# Fitting a minibinder to an archaeal Toprim domain protein

The surface covered by this binder is formed by helices and an adjoining loop, where a patch of leucine, valine, proline and phenylalanine lies beside acidic and polar side chains. It belongs to a Toprim domain-containing protein from a Candidatus Woesearchaeota archaeon. The binder was a 63-residue miniprotein with three helices.

Target sequence: MHHQDYELLLSFLEKIKEEKTLIIVEGKKDKRALELRGIDINQIVLLGKPLFLVVEEIVQKIDEEHLPKRVVLLTDLDVEGRKLYSTLCQDLNTHGIQINNELRNFLSKNTKLKQIEGLTSYLSTLQH

Starting binder: METLEERKKRVAKYLRKLSRERFEEYYKEYGANRKSYRRFDDEMFELFLEIYEERIKAIEKEQ

The predicted pose of the binder on its target:
């Protein structure tokens, strides 16, 4: 990973922290890695539960805390992830909430970080 | 801290406002992923099933 790419990754994370943008991750390891980088635990939504709970949690948090109607998705987009992504996108759009793909698109350009687990491992090695 | 009853009321309110299409998509999604959704939030899934049955029966009576 080039030094410039690392700086861009950190800038994406800082933007998420500053705007209080919700971020959807698949597993507890991903959640922990983001927490260690200073993302508020209340900004992190775990995906591994029935989708109606994921969408309801997002809608409730945005409404209650007056957050931006944007969420960042970090899950993989293999065949099953494409179905999951389509369902989430459709449901969130009915509530006026858009999925922001900038970080995921950035990660897909970097083959070392193509899988979110690679990001989690990389972030957890950066102490400080 | 939100109690289980408070959470059930909040989620039930959300579920009752869903369109029929969205409710049926969620039901289908859960069935397809049931084994991967481990035993978390059983209370919320039982609530989902209760409201789903209630809404389907009401629709069938009117249709």
């Amino acid at each position: 990973m080039h030094h410039q790419d690392y700086e861009l990754l950190l800038s994406f994370l800082e933007k998420i922290k500053e705007e209080k943008t919700l971020i959807i991750v698949e597993g507890k390891k991903d959640k922990r890695a983001l927490e260690l980088r200073g993302i508020d635990i209340n900004q992190i939504v775990l995906l591994g539960k029935p989708l109606f709970l994921v969408v309801e949690e997002i809608v409730q948090k945005i409404d209650e805390e007056h957050l931006p109607k944007r969420v960042v998705l970090l899950t993989d987009l293999d065949v099953e992830g494409r179905k999951l992504y389509s369902t989430l996108c459709q449901d969130l759009n009915t509530h006026g909430i858009q999925i922001n793909n900038e970080l995921r698109n950035f990660l897909s350009k970097n083959t070392k970080l193509k899988q979110i687990e690679g990001l989690t491992s990389y972030l957890s090695t950066l102490q400080h | 801290m939100e109690t289980l009853e408070e959470r059930k009321k909040r989620v039930a309110k959300y579920l009752r406002k869903l369109s029929r299409e969205r409710f049926e998509e969620y039901y289908k999604e859960y069935g397809a992923n049931r084994k991967s959704y481990r035993r978390f939030d059983d209370e919320m899934f039982e609530l989902f099933l209760e409201i789903y049955e209630e809404r389907i029966k009401a629709i069938e009576k009117e249709q």

All structures and outcomes here were computed by a prediction model rather than measured, and real binding may differ. Every mutation was in the binder, and each variant was built on and compared with the baseline, the best design up to that point.

## The hydrophobic patch and its neighbouring loop

The first variant was p.Tyr37Arg + p.Phe48Lys. In the binder's second helix, Tyr37 lay along the target's Gly48, Lys49 and Pro50, while Phe48, in the third helix, met the target's Phe52. Predicted affinity decreased sharply, and the model could not place the binder reliably. Exchanging aromatic rings for flexible, positive side chains probably suited this largely nonpolar surface poorly, though neither mutation was tested alone.

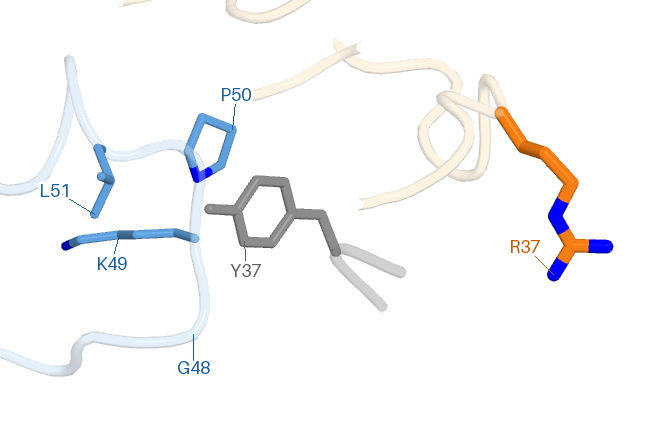
p.Tyr37Arg laid onto the baseline pose near target Gly48 to Leu51, with the old side chain gray, the new one orange and target residues blue. Each close-up shows one of several predicted models, with close polar atoms joined by dashes; the text goes by what most predictions agree on, which may be fewer bonds.

Next, p.Met44Ala shortened a third-helix residue that rested against the target's Leu53. This variant was predicted to bind more tightly and became the baseline. Alanine still reached Leu53, so a methyl group apparently sufficed. It also favors helices and has less flexibility to lose on binding, either of which could have helped.

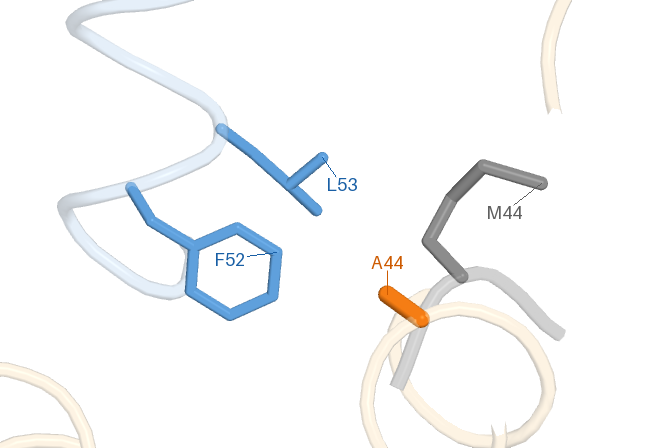
p.Met44Ala beside target Phe52 and Leu53.

The combination p.Tyr30Val + p.Lys35Arg + p.Ser36Thr changed the second helix. Tyr30 touched the target's Pro50, whereas Lys35 and Ser36 had no lasting contact with the target. The calculation strongly disfavored it and gave no dependable pose. Aromatic rings sit well against proline, and valine is both shorter and less suited to a helix, which made position 30 a plausible suspect.

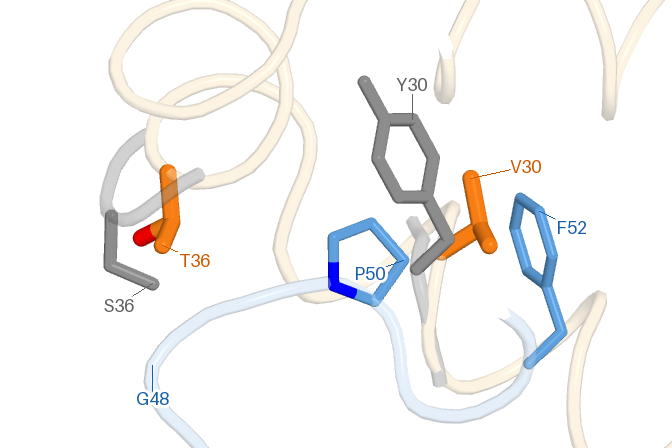
p.Tyr30Val and p.Ser36Thr laid onto the baseline pose near target Gly48, Pro50 and Phe52.

## The polar rim and the second helix

In p.Arg22Tyr + p.Glu29Ile + p.Ala44Phe, all the replaced residues were at the interface. Arg22 hydrogen-bonded to the target's Gln90, Glu29 bonded to the backbone of target Leu51 and touched Leu84, and Ala44 met target Leu53. The variant ranked far lower, with its placement unresolved. Isoleucine could not have kept Glu29's hydrogen bond, and phenylalanine may have crowded position 44, but the effects could not be separated.

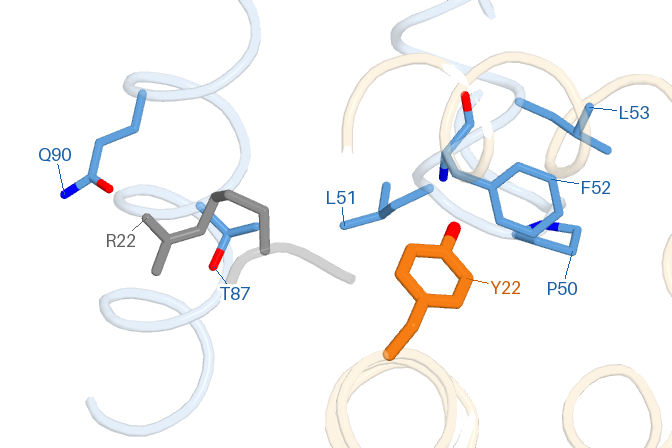
p.Arg22Tyr laid onto the baseline pose, with target Pro50 to Leu53, Thr87 and Gln90.

Then came p.Tyr14Asp + p.Phe48Tyr. Tyr14, in the first helix, contacted the target's Phe52, Val55 and Glu56 and hydrogen-bonded to its Asp91; Phe48 also touched Phe52. The modelled interaction got much weaker, and no trustworthy arrangement emerged. Aspartate removed a ring and would have put a negative charge near the target's Glu56 and Asp91, a likely mismatch. The added hydroxyl at position 48 may also have cost something.

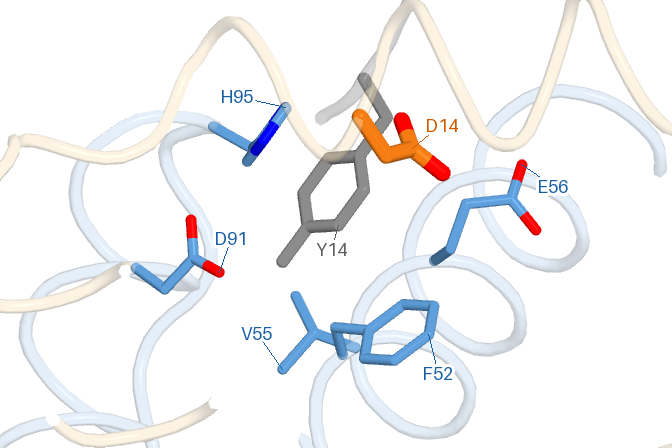
p.Tyr14Asp laid onto the baseline pose among target Phe52, Val55, Glu56, Asp91 and His95.

With p.Arg34Gly + p.Lys35Arg, the changes fell on second-helix residues that did not consistently touch the target. Binding was predicted to be much weaker, and the model failed to settle on a pose. Contacts did not explain this. Glycine makes helices more flexible, so it may have loosened the binder's own structure.

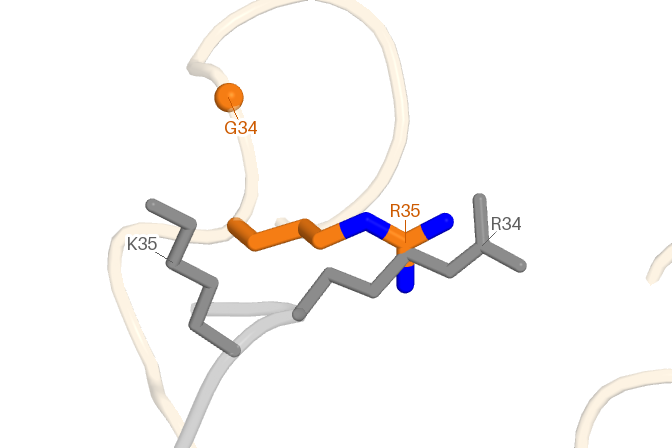
p.Arg34Gly and p.Lys35Arg laid onto the baseline pose, with no target residue near enough to draw.

The pair p.Leu15Phe + p.Tyr30Val enlarged a first-helix residue touching target Phe52 and shrank the one touching target Pro50. Predicted affinity fell steeply, again without a reliable pose. Valine at position 30 had now appeared in another poorly ranked variant, which strengthened the suspicion against it and left the effect of Phe15 unknown.

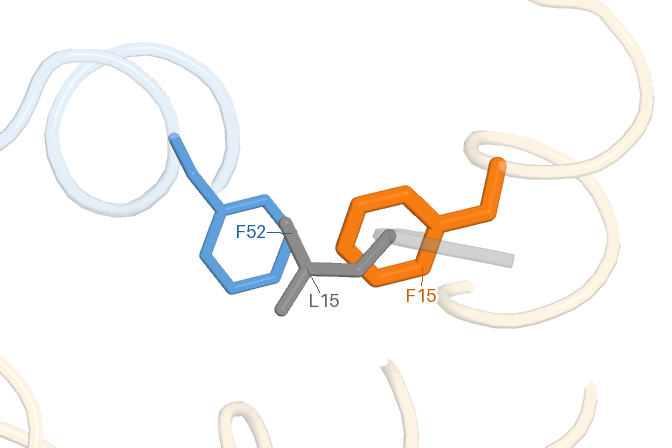
p.Leu15Phe next to target Phe52.

Another second-helix variant was p.Glu29Asp + p.Ser36Thr + p.Phe40Glu. Glu29 held its backbone hydrogen bond to target Leu51 and touched Leu84, Ser36 was out of regular contact, and Phe40 lay against target Lys49 and Leu53. The calculation favored this variant, and all three mutations were carried forward.

The shorter Asp29 kept the hydrogen bond and the Leu84 contact, Thr36 grazed target Gly48, and Glu40 made no persistent contact. The binder's Tyr37 also lost a hydrogen bond to the backbone of target Lys49. These contacts did not explain the gain, but they suggested that a ring at position 40 was dispensable.

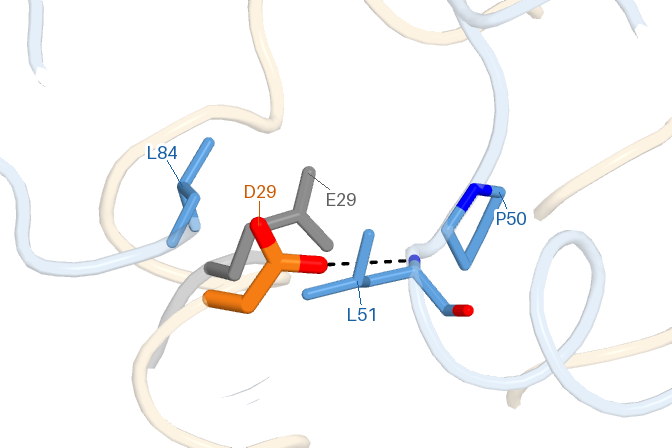
p.Glu29Asp near target Pro50, Leu51 and Leu84.

## Aromatic residues around the target's Asp91

The variant p.Tyr14Trp + p.Glu25Pro + p.Tyr30Phe + p.Tyr37Trp reached across the interface. Tyr14 lay against the target's Phe52, Val55 and Glu56 and bonded to Asp91. Glu25 touched target Thr87, Tyr30 met Pro50, and Tyr37 covered Gly48 to Pro50. It ranked far below the baseline.

Trp14 kept Phe52 and Val55 but lost Glu56 and the hydrogen bond, and Trp37 lost Gly48. Pro25 and Phe30 retained their predecessors' partners, while the binder's Glu2 came near the like-charged target Glu56. Bulkier rings and a proline within a helix could each have disturbed the fit.

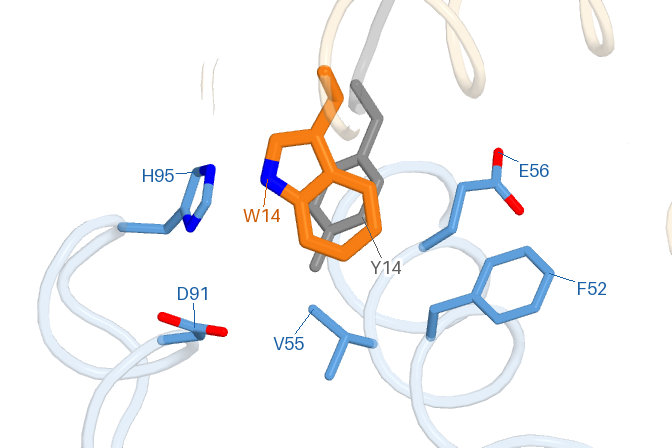
p.Tyr14Trp among target Phe52, Val55, Glu56, Asp91 and His95.

On its own, p.Tyr14Phe removed just the hydroxyl that bonded to target Asp91, from a ring touching Phe52, Val55 and Glu56. The variant was predicted to bind more weakly. Phe14 kept Val55 and Glu56 but lost both the hydrogen bond and Phe52. The binder's Arg22 gained a salt bridge with Asp91, which apparently did not compensate. In this pose, the hydroxyl seemed useful.

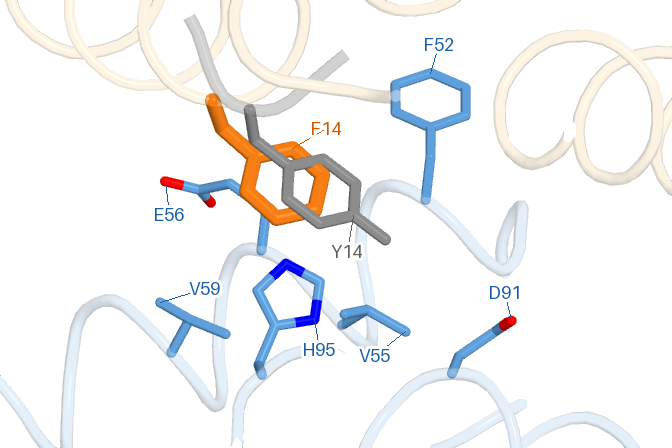
p.Tyr14Phe with target Phe52, Val55, Glu56, Val59, Asp91 and His95.

Another hydroxyl was removed in p.Tyr26Phe + p.Phe45Met. Tyr26, in the second helix, contacted the target's Leu51, Phe52 and Thr87 and hydrogen-bonded to Asp91, while third-helix Phe45 only brushed Phe52. The modelled interaction weakened greatly, leaving the pose uncertain. Depriving Asp91 of a donor was a plausible cause, although Met45 might also have altered the binder's internal packing.

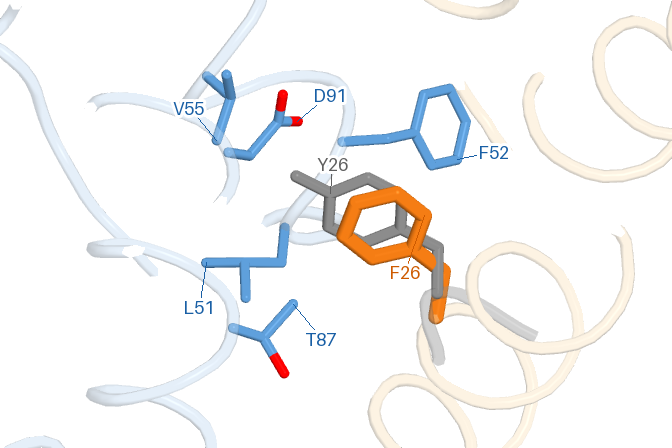
p.Tyr26Phe laid onto the baseline pose beside target Leu51, Phe52, Val55, Thr87 and Asp91.

Position 14 was changed again in p.Tyr14Phe + p.Lys35Arg + p.Asp42Pro + p.Ile51Ala. Tyr14 still had its Asp91 bond and its contacts with target Phe52, Val55 and Glu56. Lys35 and the third-helix residues Asp42 and Ile51 had no regular target partners. Predicted affinity increased, and the whole set entered the baseline.

The binder shifted, bringing Phe14 against the target's Asp91, Thr94 and His95. Its Arg7 formed a salt bridge with target Glu56, Arg10 moved to Val59, and Val11 traded Leu53 for Phe52. Arg35, Pro42 and Ala51 stayed out of contact. Since Phe14 alone had ranked lower, its companions presumably helped indirectly, perhaps through proline stiffening the start of the third helix or alanine changing how the helices nested.

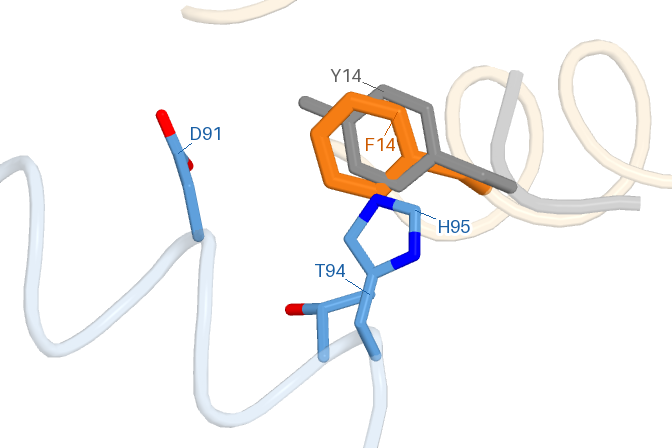
p.Tyr14Phe near target Asp91, Thr94 and His95, with the old binder laid onto the new pose.

## Around and behind the contact with the target's Phe52

The single mutation p.Tyr30Val replaced a residue that, in the shifted pose, no longer touched the target steadily. The calculation disfavored it by a wide margin. Val30 had no steady partner either, and the binder's Ala44 gained a contact with target Phe52, so the interface offered no clear explanation. Tyrosine may have supported the binder's fold better than the small, branched valine.

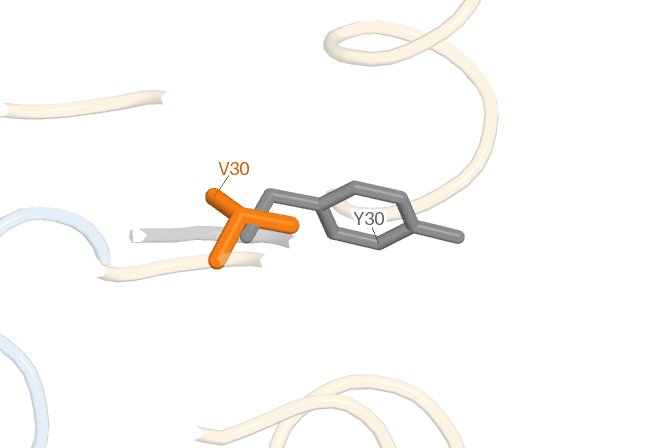
p.Tyr30Val, with no target residue close enough to be shown.

The same mutation appeared in p.Leu15Phe + p.Phe23Leu + p.Tyr30Val, where none of the old residues now had a consistent target contact. Predicted affinity was essentially unchanged, and the baseline stayed. Phe15 reached target Phe52, while Leu23 and Val30 remained off the interface. The binder's Glu40 and Ala44 also picked up target Leu53 and Phe52, respectively. Together, the changes at 15 and 23 appeared to offset the cost of valine.

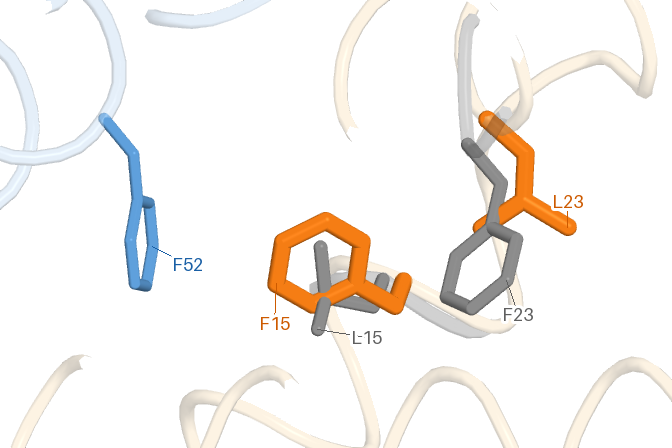
p.Leu15Phe and p.Phe23Leu, with target Phe52.

Next, p.Phe14Ile replaced the ring lying against the target's Asp91, Thr94 and His95. This variant was predicted to bind far more weakly. Ile14 kept His95 but otherwise touched Phe52, Glu56 and Val59. The binder's Tyr37 lost target Phe52, and its Glu2 approached the similarly negative target Glu64. Hydrophobicity alone was apparently insufficient, and a flat ring probably seated the helix better.

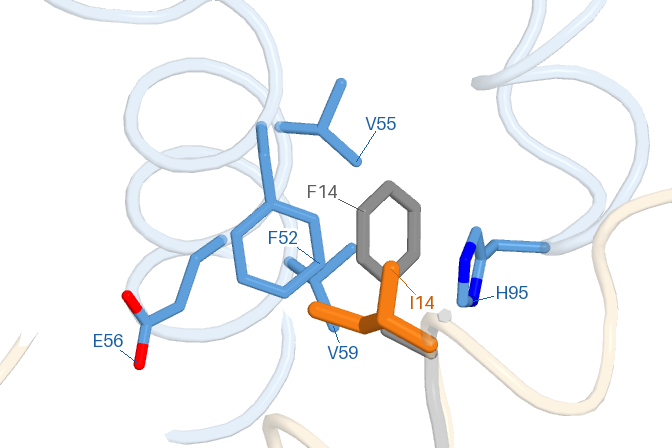
p.Phe14Ile with target Phe52, Val55, Glu56, Val59 and His95, the old binder laid onto the new pose.

The variant p.Arg7Leu + p.Arg22Gln + p.Phe48Tyr touched every helix. Arg7 and Arg22 formed salt bridges with the target's Glu56 and Asp91, respectively, and Phe48 rested on its Phe52. It ranked much lower. The binder adopted a different pose, with Leu7 on target Leu53, Gln22 disengaged, and Tyr48 against target Lys49, Pro50 and Leu53. The salt bridges may have been holding its orientation, though Tyr48 could share responsibility.

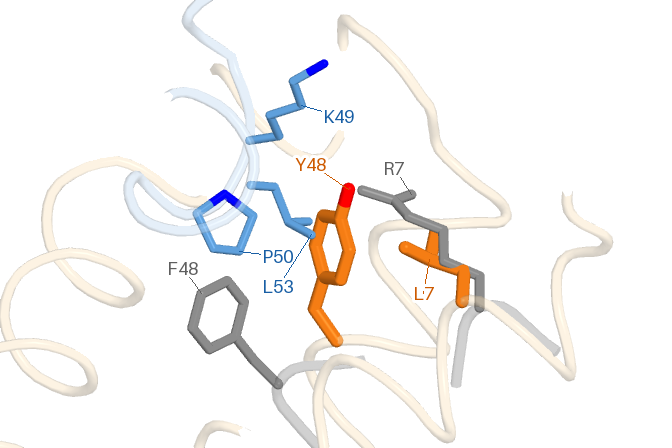
p.Phe48Tyr and p.Arg7Leu near target Lys49, Pro50 and Leu53, with the old binder laid onto the new pose.

Tested alone, p.Arg34Gly removed a side chain that still had no stable partner on the target. The modelled interaction got markedly weaker. Gly34 made no lasting contact either, although the binder's Phe14 gained target Phe52 and its Asp29 gained Pro50. As with the earlier glycine variant, a less stable second helix seemed the likelier explanation.

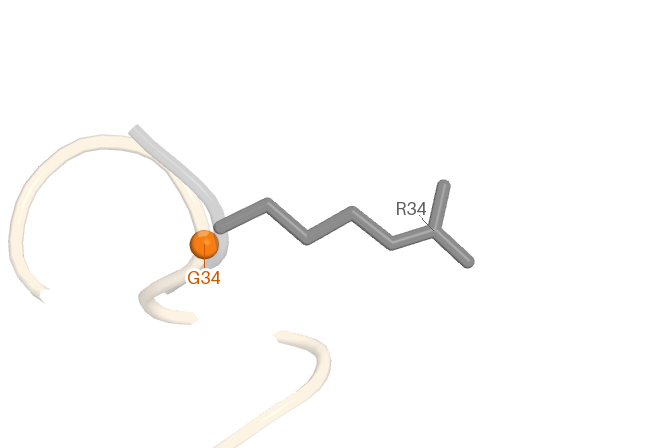
p.Arg34Gly, too far from the target for any of its residues to be drawn.

The pair p.Leu15Phe + p.Phe23Leu changed first- and second-helix residues that lacked steady target contacts, this time leaving Tyr30 in place. The modelled interaction got stronger, and the variant became the baseline. Phe15 reached the target's Phe52, as did the neighbouring Phe14, and Asp29 touched target Pro50. The longer aromatic side chain probably bridged a gap to Phe52, while Leu23, still off the interface, may have made room inside the binder. Their separate contributions remained unknown.

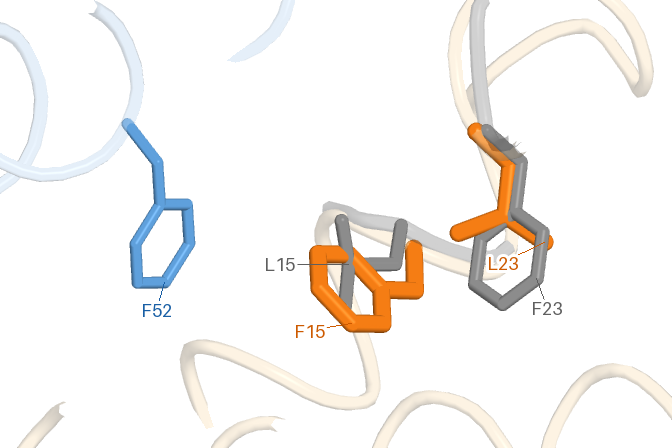
p.Leu15Phe and p.Phe23Leu beside target Phe52.

## The interface as a whole

That variant was the best overall, with a confidently modelled interface and a predicted affinity far above that of the starting binder. It carried p.Tyr14Phe + p.Leu15Phe + p.Phe23Leu + p.Glu29Asp + p.Lys35Arg + p.Ser36Thr + p.Phe40Glu + p.Asp42Pro + p.Met44Ala + p.Ile51Ala.

Final binder: METLEERKKRVAKFFRKLSRERLEEYYKDYGANRRTYRREDPEAFELFLEAYEERIKAIEKEQ

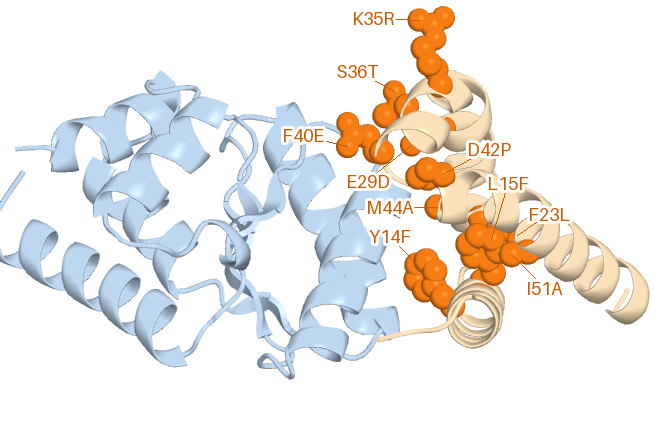
The final complex, with the target pale blue, the binder pale orange and side chains that differ from the start as orange spheres.

The predictions favored a largely aromatic cover over the target's Phe52, supplied by binder Phe14, Phe15, Tyr26, Tyr37 and Phe48, with Val11 alongside. Tyr37 also spanned target Pro50 and Leu53. At position 14, tyrosine suited the earlier pose and phenylalanine the shifted one, whereas isoleucine was disfavored. At position 44, small alanine was preferred to methionine.

Around that centre, the favored designs gave the target's acids complementary partners. Binder Arg7 and Arg10 paired with Glu56, while Arg22 and the hydroxyl of Tyr26 engaged Asp91. Variants that replaced Arg7, Arg22 or Tyr26, or put charges at positions 14, 37 or 48, ranked far lower, although each also carried other mutations.

The calculations also argued against glycine at position 34 and valine at position 30, even when neither touched the target. What they favored for this surface was aromatic packing around the target's Phe52, positive charges and donors for its Glu56 and Asp91, and, by inference, firm helices to hold those side chains in place.